Designing a minibinder against a bacterial response regulator

The site on this bacterial response regulator mixes positively charged side chains with exposed aromatic and aliphatic ones. The chemical problem is that nonpolar groups gain from being hidden from water, while their charged neighbours pay a price for it.

Target sequence: MAESPHVLIVDDSARMVALLKRWLERADFRVTGVTTIQEAFAFLDNHVTDWVITDVMLPTGDGMDILERARVQQPGAKVVVMTAFGSQATRQRALSLGAYAFLSKPFSSQALLAILTRSADAADSS

Starting binder, 65 residues with two helices: SNYSDELIDAIQNMLIPEHAKKMKELDAESKKSGVPADVLKFRFAKLFAKIEDDFFDREFAKAAQ

Folding the sequences together gives this model.
């Protein structure tokens, strides 16, 4: 048990940040939401997180840069990449850069929580 | 805005099949026009956050009546 896991959410849509924060706090995650790549970088440089959920298509930059920064700054964190443009090439690039999982928008709370809880629920791994 | 979790989840769940329908429409348009489907879907994806916001605004307005 210990302390609840923490999630950093990066998405330029305030509605999306609020939606994900609501879902994850309801599931007992601690959540920080930011809407710019600069805020995400600042968080990763100064705070510890267990999870990062980031959009690829950000007006302020490429969310793949957030994935790369997290892999360097917080290699124990698991990074989930999400996007409204879920091409196979985008998915392959995210996974090759070390993303833990990839989500195409729109997705349900169940799809998101399945990713975040698959190693925590029971021993793991099927 | 302050929305109930149940209403927000219901609206998000409605969006999923609407998006799937739109993706099928873009696939059909691709076959008809010769434009690659990924090009059409990328154009749609650039607008998706606004499309979602507009959809939520409409559904919340219905719920408030």
């Amino acid at each position: 048990m210990a302390e609840s896991p923490h999630v950093l959410i990066v998405d330029d849509s305030a509605r999306m940040v609020a939606l994900l924060k609501r879902w994850l706090e309801r599931a007992d995650f601690r959540v920080t939401g930011v809407t710019t790549i600069q805020e995400a970088f600042a968080f990763l440089d100064n705070h510890v997180t267990d999870w990062v959920i980031t959009d690829v298509m950000l007006p302020t930059g490429d969310g793949m840069d957030i994935l790369e920064r997290a892999r360097v700054q917080q290699p124990g964190a698991k990074v989930v990449v999400m996007t409204a443009f879920g091409s196979q090439a985008t998915r392959q690039r995210a996974l090759s850069l070390g993303a833990y999982a990839f989500l195409s928008k729109p997705f349900s709370s169940q799809a998101l929580l399945a990713i975040l809880t698959r190693s925590a629920d029971a021993a793991d791994s099927s | 805005s302050n929305y109930s979790d149940e209403l927000i989840d219901a609206i998000q769940n409605m969006l999923i099949p609407e998006h799937a329908k739109k993706m099928k429409e873009l696939d059909a348009e691709s076959k008809k026009s010769g434009v690659p489907a990924d090009v059409l879907k990328f154009r749609f994806a650039k607008l998706f956050a606004k499309i979602e916001d507009d959809f939520f605004d409409r559904e919340f307005a219905k719920a408030a009546q």

Each round alters the incumbent, the best design so far. All structures and outcomes here are computed, by predicting each complex and assessing its interface, and none is measured. Residues belong to the binder unless identified as the target's.

1. What does F42L do? The predicted effect is neutral, and the starting design stays. In helix 2, phenylalanine and leucine both rest against target F85, which suggests that this contact does not require an aromatic ring.

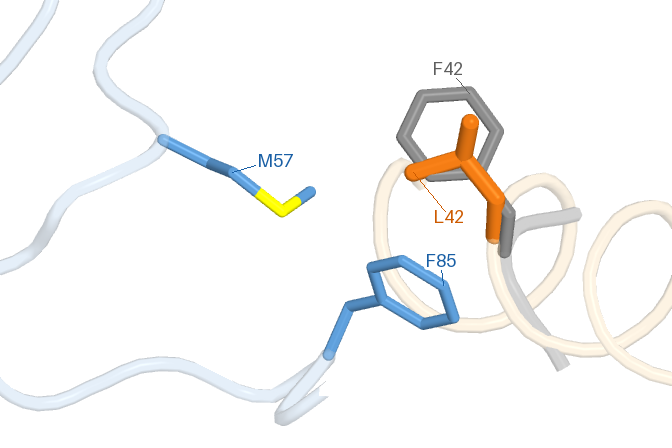
F42L near target M57 and F85, with the old side chain gray, the new one orange and target residues blue. These views use one predicted model apiece and draw its polar contacts as dashes; only those that persist from model to model count as bonds in the text.

2. How does D38L+K41E fare? It is strongly disfavored by the calculation and is dropped. Both original helix 2 residues lie against target F85, while the variant has no reliable placement on the target. Removing one charge and reversing another may upset this patch, but their effects cannot be separated.

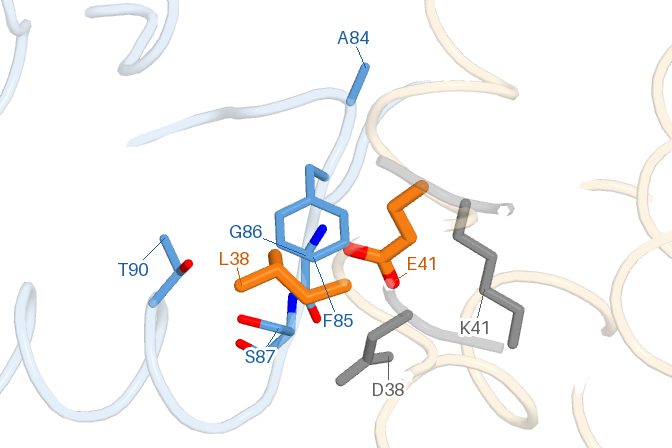
D38L+K41E laid onto the earlier pose, near target A84, F85 and S87.

3. What happens with D9L? The result is a far poorer predicted binder, so D9 stays. In helix 1, the aspartate hydrogen-bonds to target W23 and forms a salt bridge with target R26. Leucine can do neither, which may be why no convincing complex emerges.

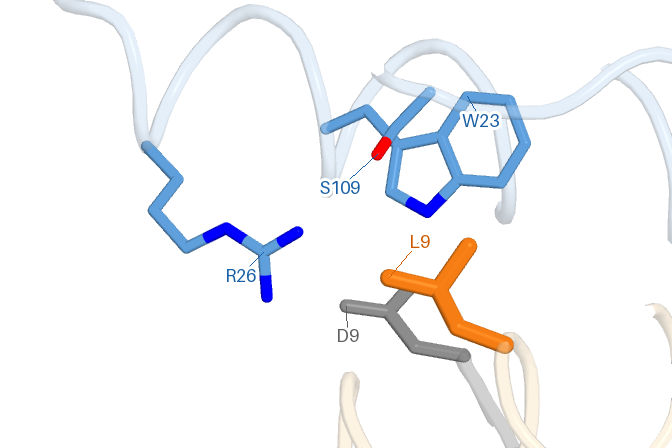
D9L laid onto the earlier pose, near target W23, R26 and S109.

4. What comes of E52Q+F60L? It is a better predicted binder and becomes the incumbent. In helix 2, E52 grazes target R15 and M16, whereas Q52 grazes only the methionine. F60 has no lasting contact, and L60 just reaches target R15. Such faint contacts do not explain the gain.

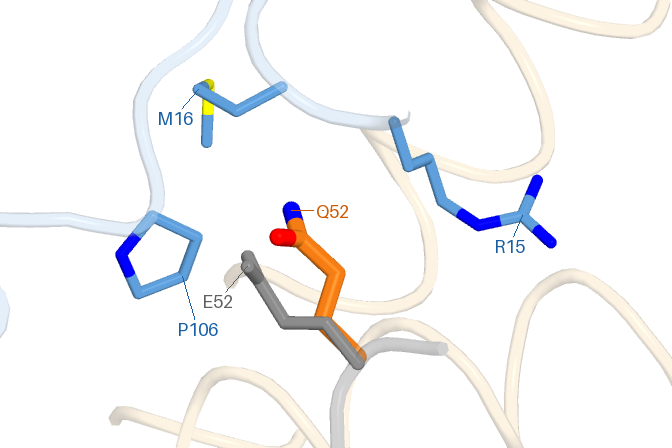
E52Q near target R15, M16 and P106.

5. How does D9P compare? Its predicted effect is strongly negative, and it is discarded. The binding arrangement becomes uncertain. Like leucine, proline cannot reproduce the aspartate's polar links to target W23 and R26, and it may also distort helix 1.

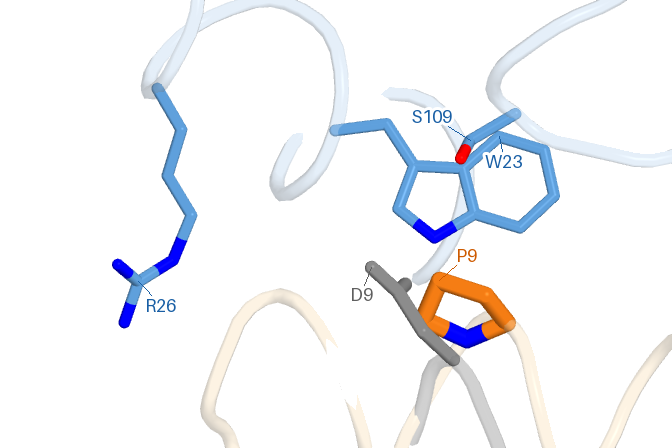
D9P near target W23, R26 and S109.

6. What follows from D5T+Q12E? The calculation strongly disfavors the pair, finding no dependable pose, and the incumbent stands. D5 forms salt bridges with target R22 and R26. Q12 sits against target L19 and W23 and hydrogen-bonds to the backbone of target F107. Glutamate may be costly there because it brings charge and lacks glutamine's hydrogen-bond donor, though D5T could also contribute.

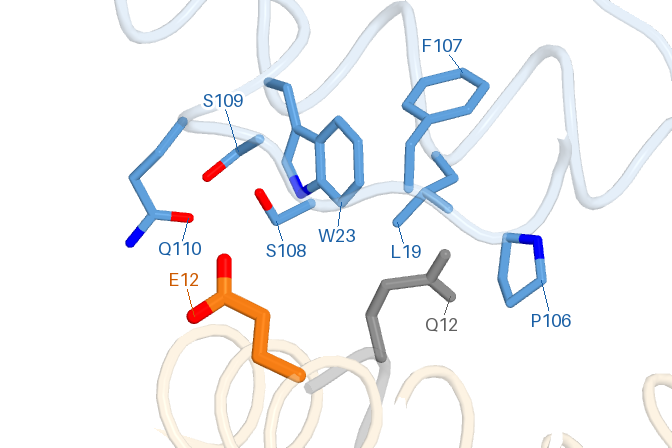
Q12E laid onto the earlier pose, near target L19, W23 and F107.

7. What about L15R+D53S? This is a much poorer predicted binder, with no settled placement, and it is set aside. The binder's L15, in helix 1, covers target P106, while D53, in helix 2, pairs with target R15. Putting charge on a nonpolar contact and removing a salt bridge are both plausible causes.

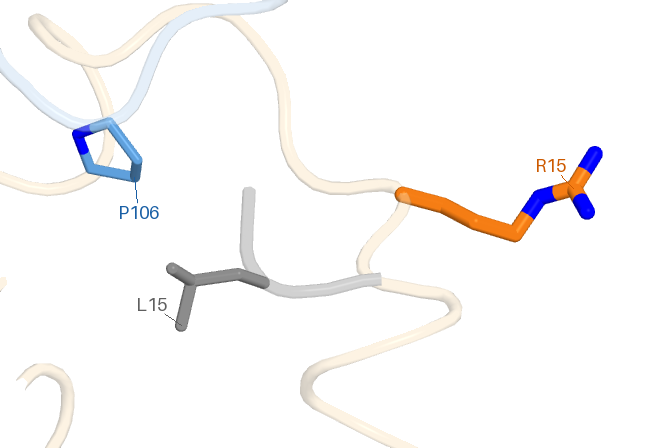
Binder L15R laid onto the earlier pose, beside target P106.

8. Where does L47N lead? It is favored by the calculation and joins the incumbent. Neither leucine nor the more polar asparagine keeps contact with the target from this helix 2 position, so the contacts leave the gain unexplained.

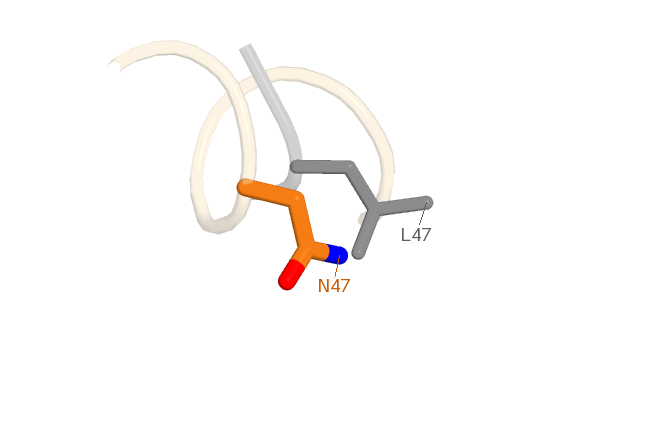
L47N, with no target residue close enough to draw.

9. What is the effect of S4D+N13A? The predicted effect is negative, and neither change is kept. In the opening loop, positions 3 and 4 lose their backbone hydrogen bonds to target R22, although D9 gains a salt bridge to it. In helix 1, A13 gives up the light touch of N13 on target S108. The losses may outweigh the gain.

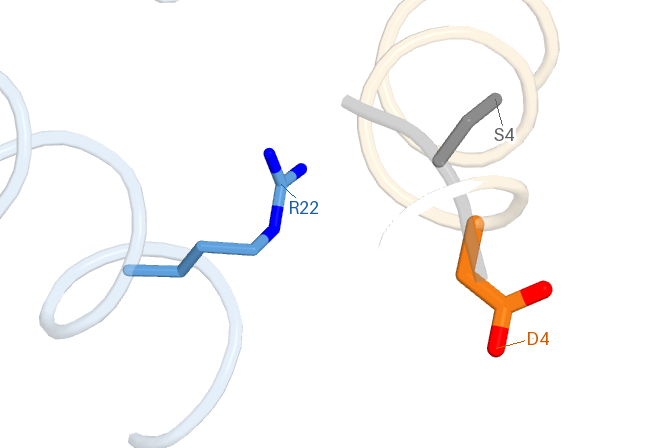
S4D beside target R22.

10. How does P17A+F56Y turn out? It gives a better predicted binder and is carried forward. Position 17 has no persistent target contact before or after, both rings at 56 lean on target R15, and D9 loses its hydrogen bond to target W23. These contacts do not account for the gain. Alanine may suit helix 1 better than proline, but neither change is tested alone.

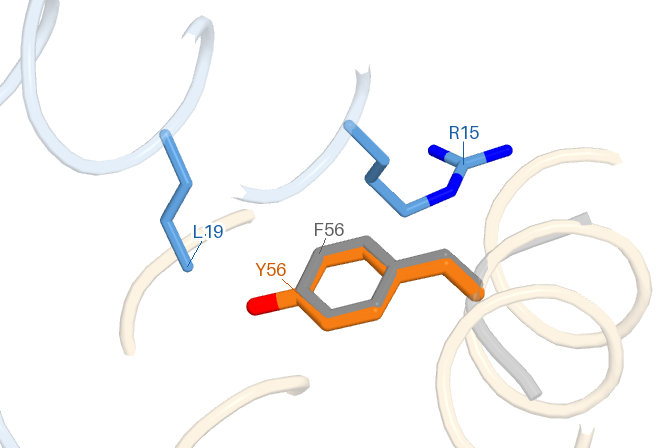
F56Y near target R15 and L19.

11. What does D5N bring? The calculation rates it about level with the incumbent, which keeps D5. The salt bridges to target R22 and R26 give way to a hydrogen bond with the former, while contact with the latter persists. A neutral polar group therefore seems adequate here.

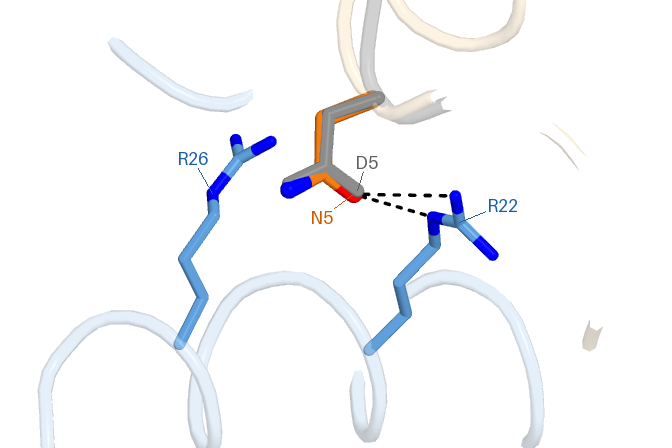
D5N beside target R22 and R26.

12. How does Q12M+D53Y perform? The predicted effect is strongly negative, and the pair is rejected. M12 touches target W23 and P106 but loses the hydrogen bond to the target's F107 backbone. Y53 trades the salt bridge with target R15 for contact with target S13 and M16. Elsewhere, D9, Y56 and D57 gain contacts with target S109, L19 and R15, respectively, while F42 leaves target M57 and F48 leaves target A84 and K105. The new contacts apparently cannot repay the lost polar bonds and helix 2 packing.

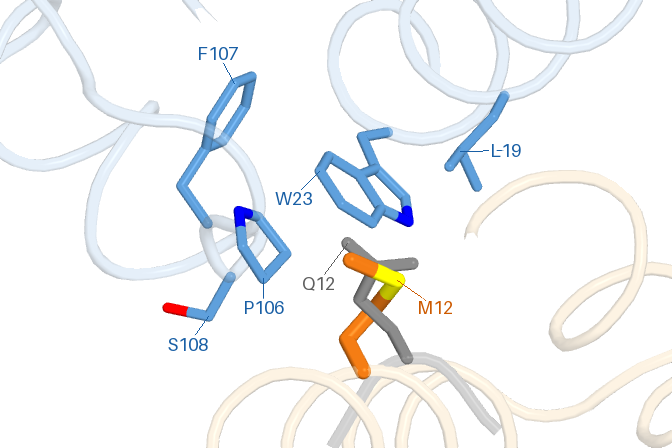
Q12M near target W23, P106 and F107.

13. What results from Q12V+K46M? It is a poorer predicted binder and is not adopted. Valine still meets target W23, but its side chain cannot hydrogen-bond to target F107, and I8 loses contact with target R22. In helix 2, M46 settles against target M57, which K46 only brushes, and A45 joins it. Again, added nonpolar contact may fail to offset the loss of glutamine's bond.

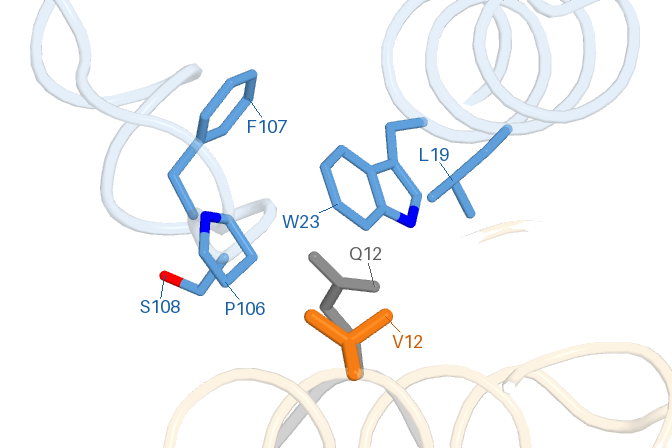
Q12V near target L19, W23 and F107.

14. What does S4D do alone? Its predicted effect is neutral, and S4 remains. Both serine and aspartate only skim target R22. This points toward N13A, or the combination, as the trouble in round 9, although the incumbent now differs and already lacks the backbone bond from S4.

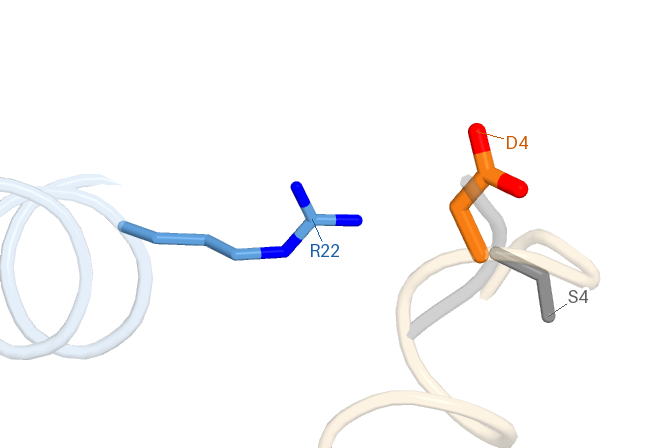
S4D next to target R22.

15. How does the calculation treat D5E+L15I? The pair is disfavored and left behind. E5 preserves the salt bridges to target R22 and R26, and I15 still rests on target P106. Y56 gains contact with target L19, while F42 parts from target M57. The longer acid or the differently branched side chain may shift the fit despite conserving the chemistry.

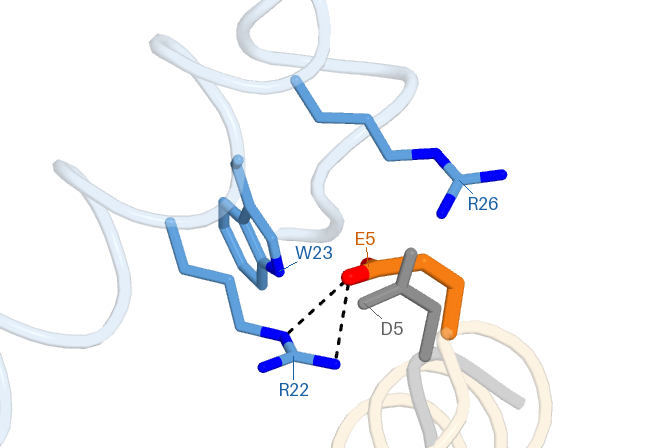
D5E near target R22, W23 and R26.

16. What happens with D27E? It is about as good a predicted binder as the incumbent, which stays. Neither acid engages the target consistently from this part of helix 1, and the charge is unchanged.

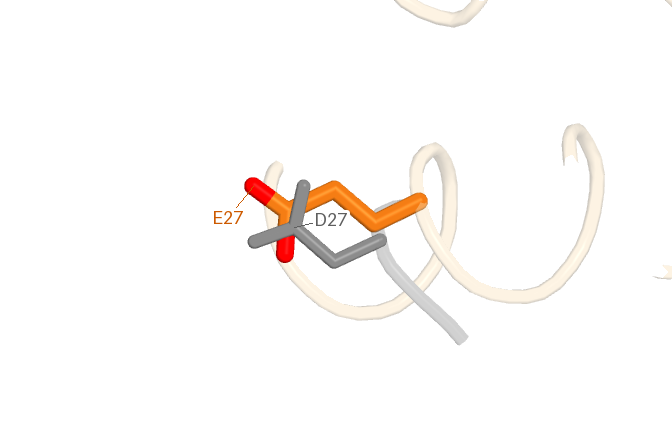
D27E, with no target residue near enough to show.

17. How does F48L+D53I fare? The predicted effect is negative, so the incumbent holds. F48 spans target A84, K105 and P106, but the smaller leucine misses the proline. I53 touches target R15 without the aspartate's salt bridge, and Y56 loses contact with that arginine. Reduced coverage, lost charge pairing or both could be responsible.

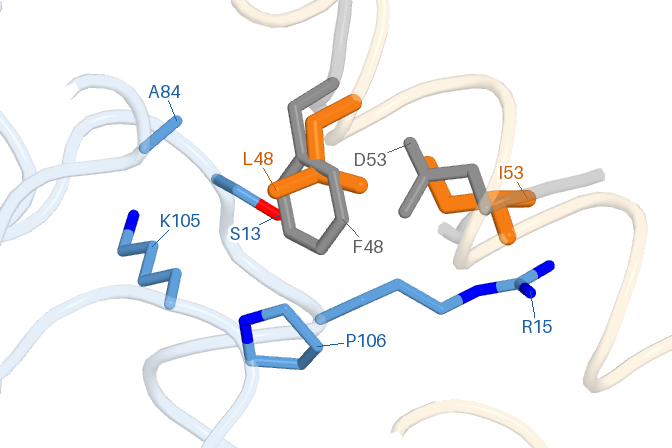
F48L+D53I near target R15, A84, K105 and P106.

18. What comes of D53V+Y56D? It is heavily disfavored by the calculation and is not kept. The changes remove both the acid that pairs with target R15 and the ring lying against it, and the variant cannot be placed with confidence. An acid at 56 apparently does not replace that arrangement.

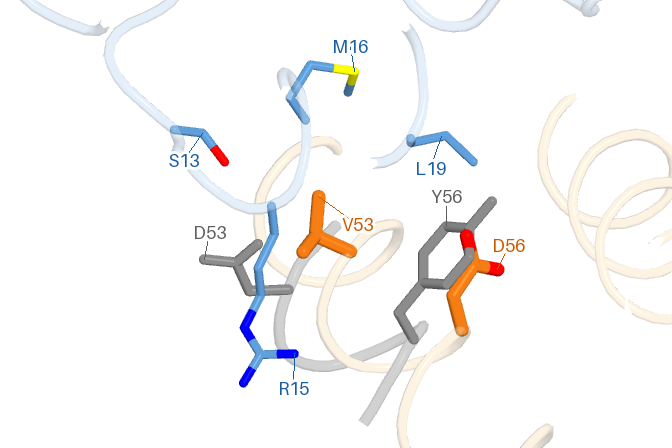
D53V+Y56D near target S13, R15, M16 and L19.

The best design overall comes from round 10. It carries P17A+L47N+E52Q+F56Y+F60L and is a far better predicted binder than the start, with a confidently modelled interface.

Final sequence: SNYSDELIDAIQNMLIAEHAKKMKELDAESKKSGVPADVLKFRFAKNFAKIQDDFYDRELAKAAQ

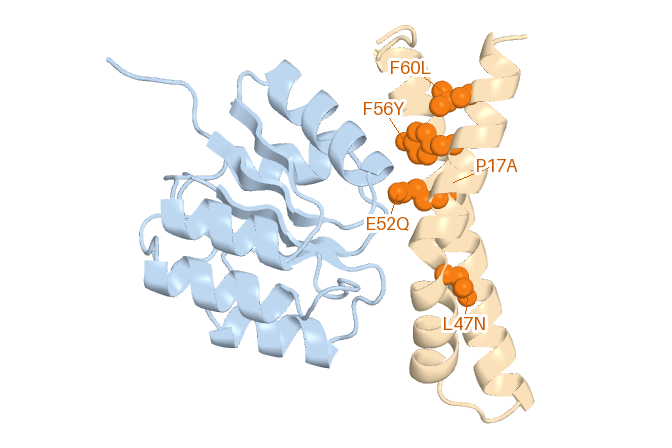
The final complex, with the target pale blue, the binder pale orange and side chains that differ from the start as orange spheres.

On helix 1, the predictions favor glutamine at 12, lying against target W23 and bonding to the backbone of target F107. Nonpolar L15 and I16, together with H19, cover target P106. Near target R22 and R26, position 5 accepts aspartate or asparagine, supported by I8 and the backbone of Y3. Aspartate at 9 is strongly preferred to leucine or proline, even though it is not among the final design's steady contacts.

On helix 2, the predictions favor keeping D38, K41 and a small A45 against target F85, with phenylalanine or leucine at 42. The ring of F48 reaches target A84, K105 and P106, while acidic D53 and D57 and an aromatic residue at 56 meet target R15.

The calculations argue against trading these polar partners for hydrophobic bulk or adding charge at nonpolar contacts. Every variant that replaces Q12 or D53 is disfavored, though each carries another change too. The favored designs preserve the chemistry of the main contacts and differ mostly at positions that touch the target little or not at all.